# Side-chain chemistry at a nanobody interface with a Paenibacillus DUF4178 protein

The site on this DUF4178 domain-containing protein from Paenibacillus posed a mixed chemical problem. Its strands, loops and helical segments placed aromatic and aliphatic side chains beside acids, hydroxyls and exposed backbone. A binder covering such a surface must bury the nonpolar parts while compensating the polar groups for the water they lose.

Target sequence: MYSCIHCGSVYLRKTDADKCVDQEVETPLIEVGKLLIDHSYDRETVIRCFSIKKAGHEISYQFEWLEPEGNEWKYVFTVNSNRCLKDHFSEQI

Starting nanobody (VHH): QVQLVESGGGVVQPGRSLRLSCAASGFTLSTYNMGWYRQAPGKQRELVASIERFSDITYYADSVKGRFTISRDNSKNTMYLQMNSLKPEDTAVYYCAKGYIFPDPGYVDVWGQGTQVTVSS

In silico complex, binder last:
């Protein structure tokens, strides 16, 4: 017996798909424009969230840093989940 | 004591491969932007490849795209540069770097001591 695309007797695959659909979907913890202090470097660095996008069940945040000499915001990194954001910036969000 | 130690350099014939290693101590490598620079005699130090903290997004200089691969192994706190199809133009001292933003070397806060790569026929 093999799986039938048109037969309901293969509920196990449908159940697996229903599990995926029912998984928690993250919602943003911050808004575009949020300023954070990045303490990971030798000095405090002010970073700004400039993009928030859905990435499957997770949220992807892009950050930029204000270059002191150029007065220009430059991309620095992406945080690819709320868990990662909380692991590194929880006290500020 | 933050420290970066490169290894894996050597003398090889054109078309051969080398893998460079950068062992980090005193910090968790995956929480910082990391890169490989190189400096050929009489030339300025240039960014070859970088790997982004958190997301592992990578960048490559045009001269090495498709030939070089940056990676890291978080369990060993070590970054790698796989260099395939080596050319004489790849001859340089290779440095690993911990920095804020690349490619400007003024934003690098820790350099390794460097490892020599020489590609000659």
């Amino acid at each position: 017996m093999y799986s039938c695309i048109h037969c309901g007797s293969v509920y196990l695959r449908k159940t697996d798909a229903d599990k995926c659909v029912d998984q928690e979907v993250e919602t943003p913890l911050i808004e575009v424009g949020k300023l954070l202090i990045d303490h990971s470097y030798d000095r405090e660095t002010v970073i700004r969230c400039f993009s928030i996008k859905k990435a499957g069940h997770e949220i992807s945040y892009q950050f930029e840093w204000l270059e002191p000499e150029g007065n220009e915001w430059k991309y620095v990194f992406t945080v690819n989940s709320n868990r990662c954001l909380k692991d590194h910036f929880s006290e500020q969000i | 004591q933050v420290q970066l130690v490169e290894s894996g350099g050597g003398v090889v014939q054109p078309g051969r491969s080398l893998r460079l290693s950068c062992a980090a101590s005193g910090f968790t490598l995956s929480t910082y932007n990391m890169g490989w620079y190189r400096q050929a005699p009489g030339k300025q130090r240039e960014l070859v490849a970088s790997i982004e903290r958190f997301s592992d997004i990578t960048y490559y200089a045009d001269s090495v795209k498709g030939r070089f691969t940056i990676s890291r192994d978080n369990s060993k706190n070590t970054m790698y540069l796989q260099m395939n199809s080596l050319k004489p133009e790849d001859t340089a001292v290779y440095y690993c770097a911990k920095g804020y933003i690349f490619p400007d070397p003024g934003y690098v806060d820790v350099w390794g001591q460097g490892t020599q790569v020489t590609v000659s026929s």

All structures were predicted, and every effect on binding was computed from them rather than measured. Each round compared one nanobody mutation with the best design so far, called the reference. Residues are numbered sequentially along each chain, not by an antibody scheme.

## The CDR loops against the target's strands and Tyr41

In round 1, Gly99Phe in CDR3 seemed to diminish predicted affinity sharply. The glycine had only grazed target Tyr41, and the mutant could not be placed reliably on the target. That faint contact did not explain the loss, though the loop may have needed glycine's small size or backbone freedom.

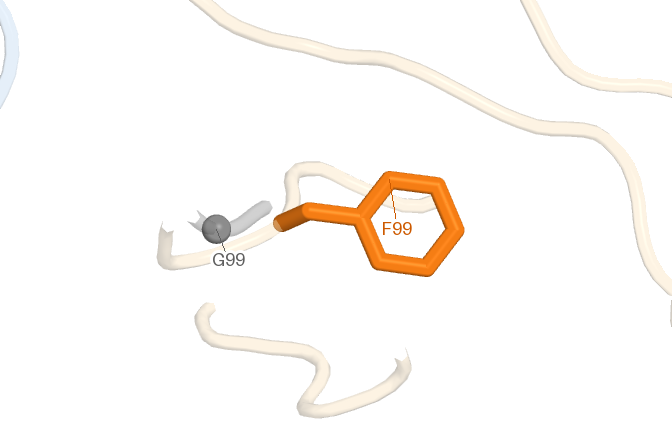
Gly99Phe, with the old side chain in gray and the new in orange; target residues, blue in the close-ups, are too distant to be drawn here. Here and below, any dashes link polar atoms that lie close in one sampled model; the discussion ignores those that don't recur across predictions.

In round 2, our model estimated that Asn33Phe in CDR1 greatly diminished binding. Asparagine had formed a hydrogen bond to the backbone of target Val76, whereas the mutant gave no dependable complex. A bulky ring without polar groups was probably ill suited to this stretch of strand.

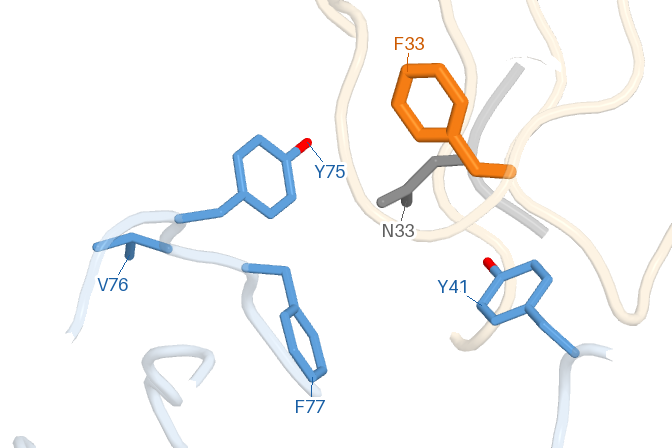
Asn33Phe beside target Tyr41, Tyr75, Val76 and Phe77.

For predicted binding, Glu52Gln in CDR2 was very harmful in round 3. Glutamate had lain against target Tyr75 and Phe77, with hydrogen bonds to Tyr75 and the Thr78 backbone. The mutant's placement was uncertain. Because glutamine has nearly the same shape, the result suggested that the carboxylate itself mattered.

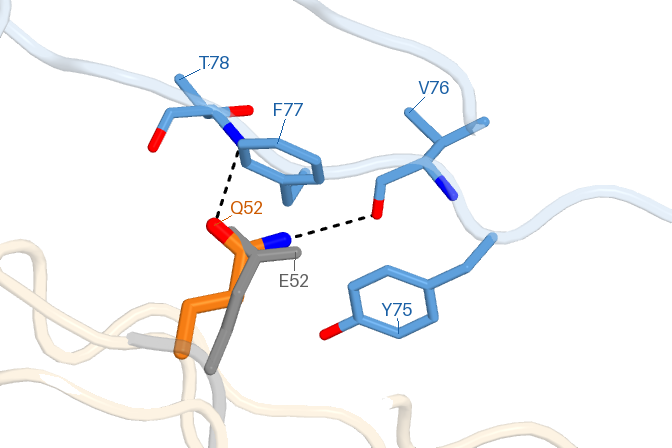
Glu52Gln with target Tyr75, Val76, Phe77 and Thr78.

In round 4, Tyr107Pro in CDR3 appeared to lower modelled affinity severely. Tyrosine had rested on target Trp65 and Glu67 and hydrogen-bonded to the latter, but no reliable arrangement emerged with proline. Losing the ring and hydroxyl, or constraining the loop backbone, could each have contributed.

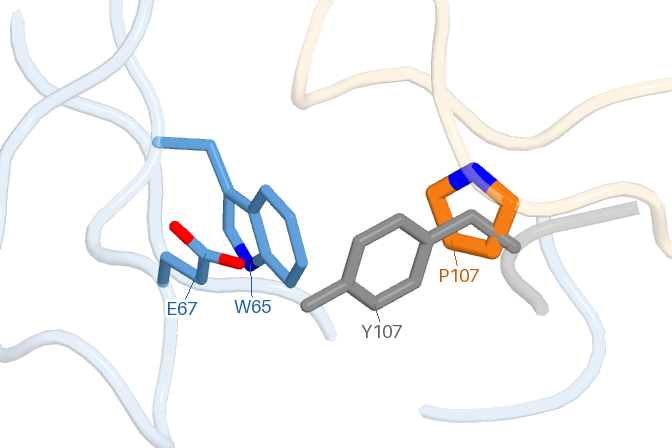
Tyr107Pro laid onto the earlier design's pose, with target Trp65 and Glu67.

The model estimated that Glu52Val, in round 5, weakened binding greatly. The mutant had no well-defined position on the target. Short and nonpolar, valine presumably could not replace glutamate's hydrogen bonds to target Tyr75 and Thr78.

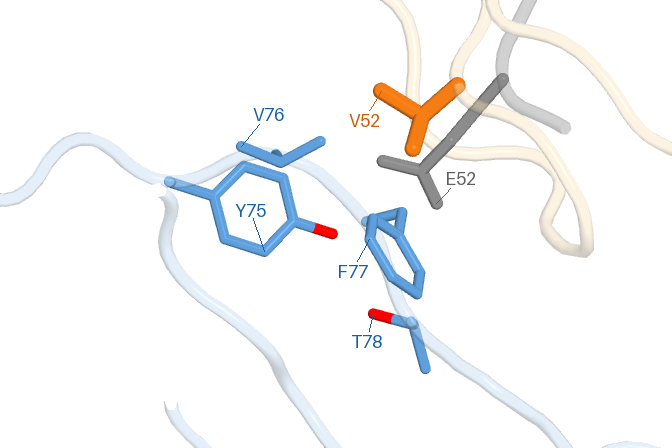
Glu52Val beside target Tyr75 through Thr78.

For computed binding, Tyr100Trp in CDR3 was harmful in round 6, although less so than the preceding mutations. Tyrosine had leaned against target Tyr41. The tryptophan complex was too uncertain for its contacts to be read, leaving the cause unresolved.

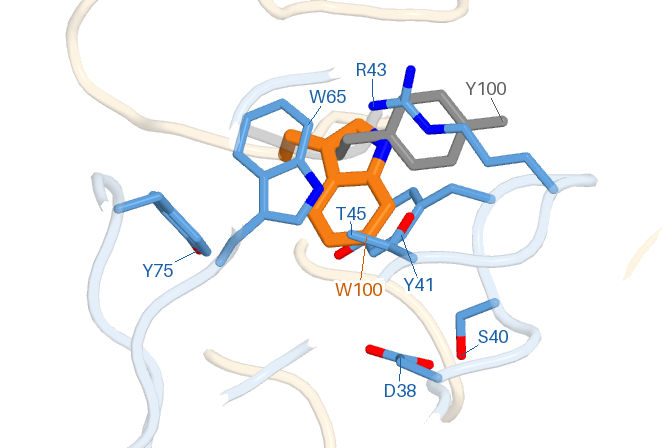
Tyr100Trp among target residues including Asp38, Tyr41, Thr45 and Trp65.

In round 7, Glu52Tyr seemed to cost much of the predicted affinity. No credible binding geometry was found. Tyrosine can form hydrogen bonds, but its neutral hydroxyl on a rigid ring was probably a poor substitute for the carboxylate near target Tyr75 and Thr78.

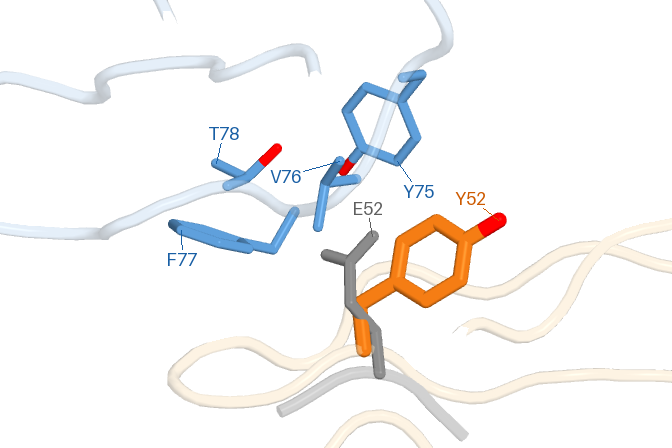
Glu52Tyr with target Tyr75, Val76, Phe77 and Thr78.

In round 8, the model estimated that Asn33Val strongly diminished binding. Like phenylalanine, the much smaller valine left the complex poorly defined. This pointed to the loss of asparagine's hydrogen bond with the target Val76 backbone, rather than bulk alone. The starting design remained the reference.

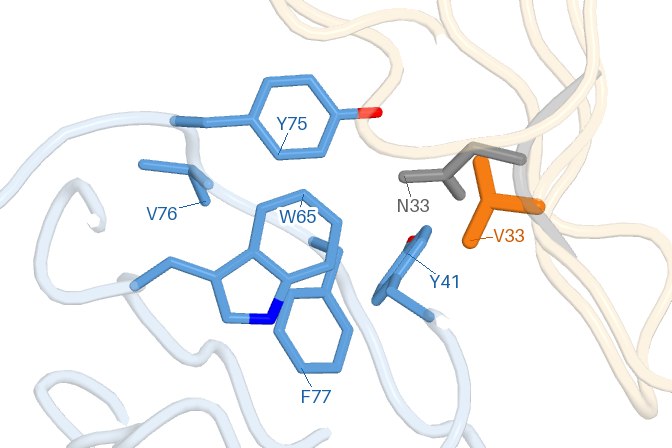
Asn33Val near target Tyr41, Trp65, Tyr75, Val76 and Phe77.

## CDR3 and the surface around target Trp65

For predicted binding, Ile101Thr was beneficial in round 9. Isoleucine had contacted target Trp65, Lys74 and Val76. Threonine stayed against Trp65 and Val76 and added a hydrogen bond to the target Tyr75 backbone, while binder Phe54 gained contact with target Phe89. Threonine probably suited the position because it kept a branched shape while offering the strand a polar partner. This variant became the reference.

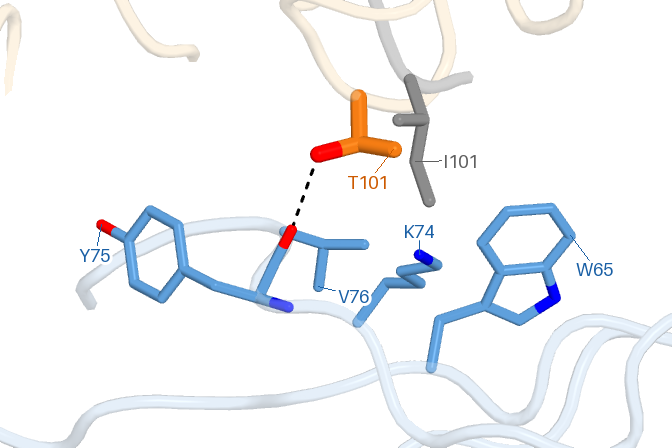
Ile101Thr with target Trp65, Lys74, Tyr75 and Val76.

In round 10, Tyr100Ser appeared to reduce computed affinity drastically. In the new reference, tyrosine lay against target Tyr41, Thr45 and Trp65, but the serine mutant could not be positioned with confidence. Serine was likely too short to span that surface.

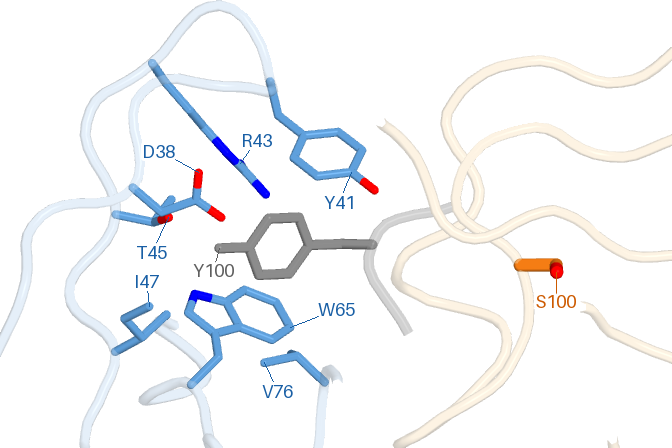
Tyr100Ser laid onto the earlier design's pose, with target residues including Tyr41, Thr45 and Trp65.

Our model estimated that Tyr100Arg, in round 11, boosted binding. Arginine preserved the packing against target Tyr41 and Trp65 and formed a hydrogen bond to Thr45, which tyrosine had simply touched. Its long chain and flat, polar tip plausibly served both the aromatic rings and the hydroxyl. The mutation joined Ile101Thr in the reference.

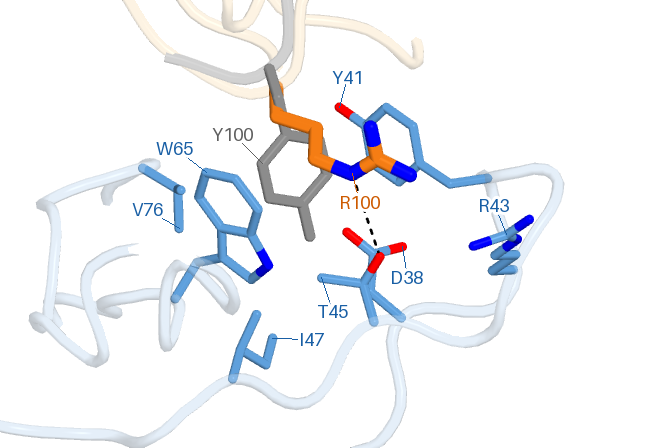
Tyr100Arg among target residues including Asp38, Tyr41, Thr45 and Trp65.

## Around target Asp38 and the margins of the site

For modelled binding, Arg53Gln in CDR2 was harmful in round 12. Arginine had made a salt bridge with target Asp38 and a hydrogen bond to Ser40. Glutamine kept the contact with target Phe77, but its only polar interaction was a hydrogen bond to Asp38. Binder Arg100 gained a salt bridge to Asp38 and contact with target Val76, which apparently did not compensate.

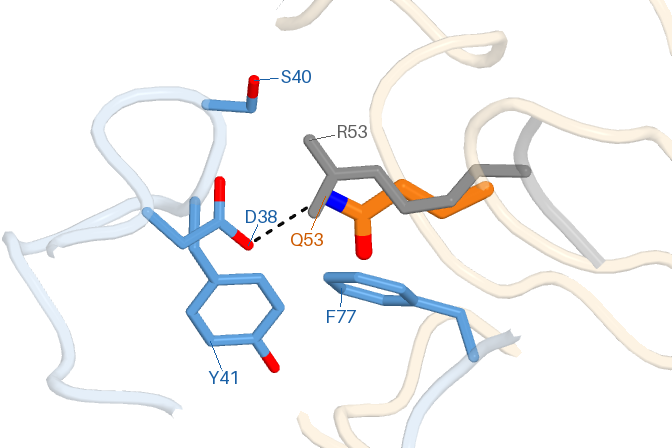
Arg53Gln with target Asp38, Ser40, Tyr41 and Phe77.

In round 13, Arg100Trp seemed to diminish predicted affinity. Tryptophan covered target Tyr41, Thr45 and Trp65 but lacked arginine's hydrogen bond to Thr45. It had now fallen behind both tyrosine and arginine, suggesting that a larger ring system was no advantage here.

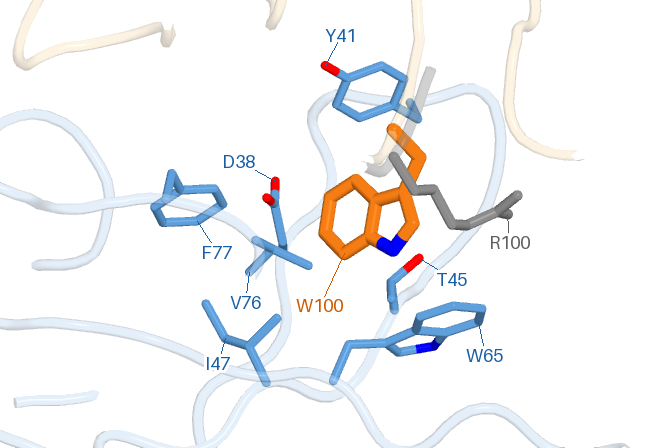
Arg100Trp among target residues including Tyr41, Thr45, Ile47 and Trp65.

In round 14, the model estimated that Ser55Gly in CDR2 weakened binding. Serine had only brushed target Thr78 and Asn80, and glycine made no consistent contact. Elsewhere, binder Tyr107 gained a hydrogen bond to target Glu67, while binder Arg100 came close to the like charge of target Arg43. That repulsion or a looser CDR2 might have been responsible, as the local contacts explained little.

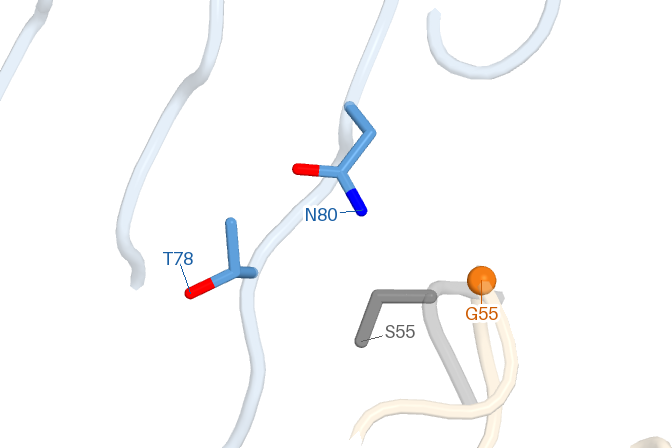
Ser55Gly beside target Thr78 and Asn80.

For predicted binding, Asp109Ile in CDR3 was essentially inconsequential in round 15. Isoleucine settled against target Tyr41, which aspartate had scarcely reached. The added nonpolar contact apparently brought no net benefit, and the mutation was not carried forward.

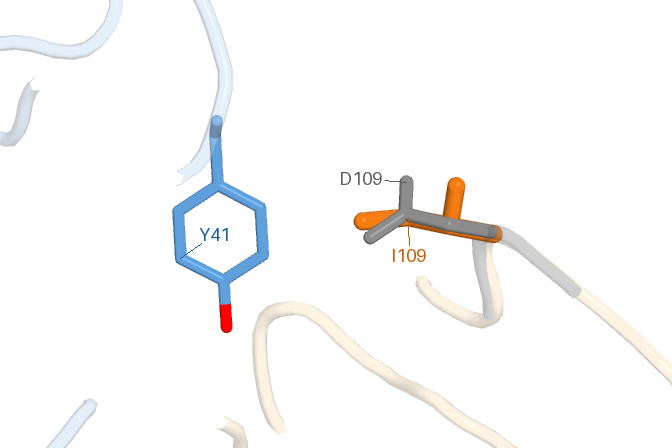
Asp109Ile beside target Tyr41.

## The target strand from Tyr75 to Thr78

In round 16, Glu52Trp appeared to cut modelled affinity steeply. The prediction settled on no clear binding mode. The large indole may have crowded the strand, and it offered no acceptor to take over glutamate's hydrogen bonds with target Tyr75 and Thr78.

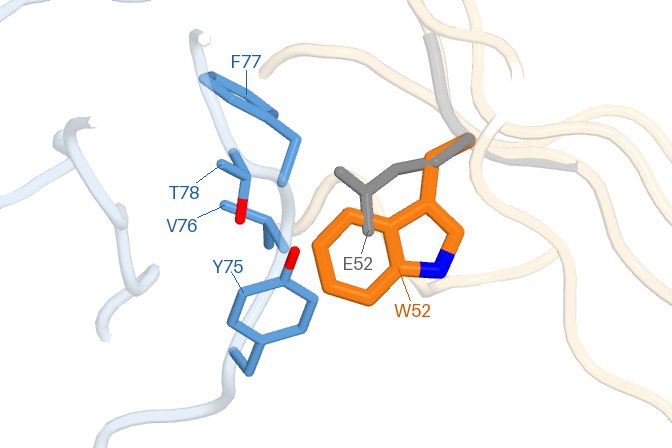
Glu52Trp laid onto the earlier design's pose, with target Tyr75 through Thr78.

Our model estimated that Asn33Ile, in round 17, greatly diminished binding. The reference still had its hydrogen bond to the target Val76 backbone, whereas the mutant gave no trustworthy complex. Three nonpolar replacements of different sizes had now behaved alike, consistent with a need for the polar amide.

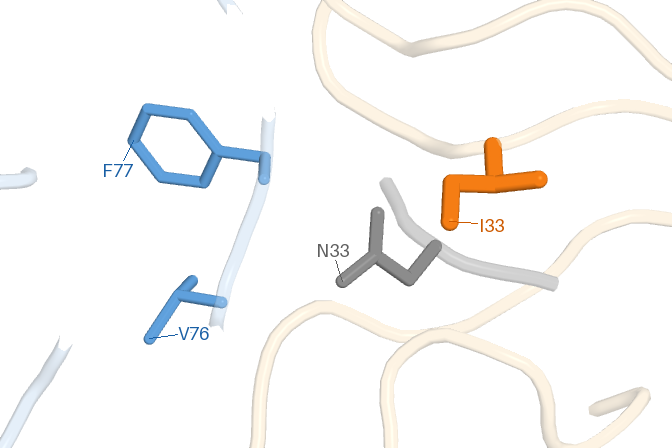
Asn33Ile beside target Val76 and Phe77.

In round 18, Glu52Tyr was tested again, now alongside binder Arg100 and Thr101, and for computed binding it was very harmful. Its orientation on the target was again unresolved. The CDR3 changes had apparently not relieved the dependence on glutamate's contacts with target Tyr75, Phe77 and Thr78.

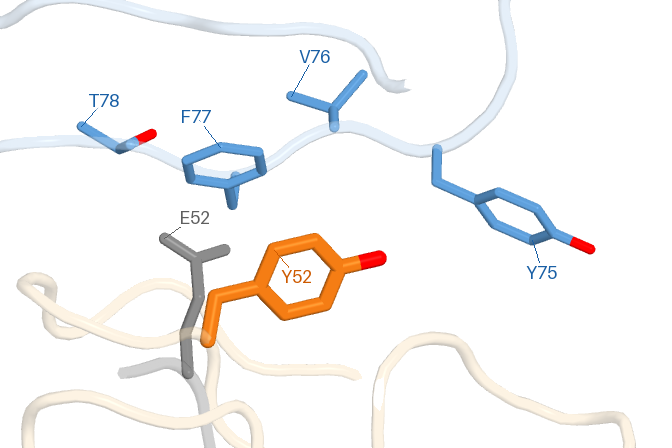
Glu52Tyr beside target Tyr75 through Thr78.

In round 19, Glu52Asp seemed to diminish predicted affinity sharply. Although the charge was conserved, no convincing complex resulted. Aspartate is one methylene shorter and probably could not bridge target Tyr75 and the Thr78 backbone. Together with Glu52Gln, this implied that both reach and a carboxylate were needed.

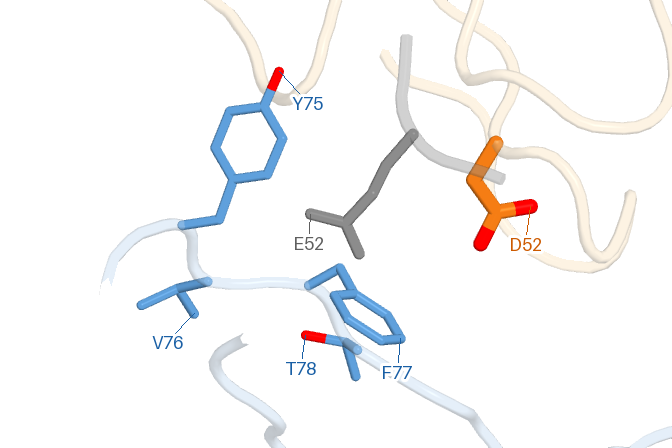
Glu52Asp with target Tyr75, Val76, Phe77 and Thr78.

## The interface as a whole

The best design carried Ile101Thr and Tyr100Arg. It was predicted to bind far better than the starting nanobody, with moderate confidence in the modelled interface.

Final nanobody: QVQLVESGGGVVQPGRSLRLSCAASGFTLSTYNMGWYRQAPGKQRELVASIERFSDITYYADSVKGRFTISRDNSKNTMYLQMNSLKPEDTAVYYCAKGRTFPDPGYVDVWGQGTQVTVSS

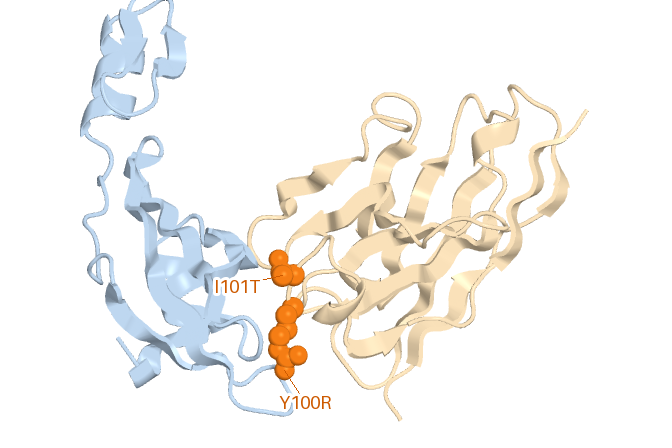
The final complex, with the target in pale blue, the binder in pale orange and the side chains changed by Tyr100Arg and Ile101Thr as orange spheres.

The predictions favored closely fitted polar side chains along the target strand from Tyr75 to Thr78. Binder Asn33, Glu52 and Thr101 each hydrogen-bonded to its backbone, and no tested replacement of Asn33 or Glu52 was tolerated. Arginine was preferred at binder position 53, where it paired with target Asp38, and at position 100, where it combined packing against target Tyr41 and Trp65 with a hydrogen bond to Thr45.

The predictions also favored keeping binder Tyr107 against target Trp65 and Glu67, along with binder Ser55 and Gly99, whose backbone hydrogen-bonded to target Tyr41 in the final model. Each of these preferences rested on a single substitution. Binder Tyr32, Phe54 and Ile57 supplied further packing but were never varied.

The changes to avoid, on these predictions, were nonpolar residues at binder position 33, altered length or charge at 52, loss of the positive charge at 53, glycine at 55, bulk at 99, serine or tryptophan at 100, and proline at 107. Despite its many aromatic residues, the modelled site favored side chains that could both pack and form a well-placed hydrogen bond over those that only added hydrophobic surface.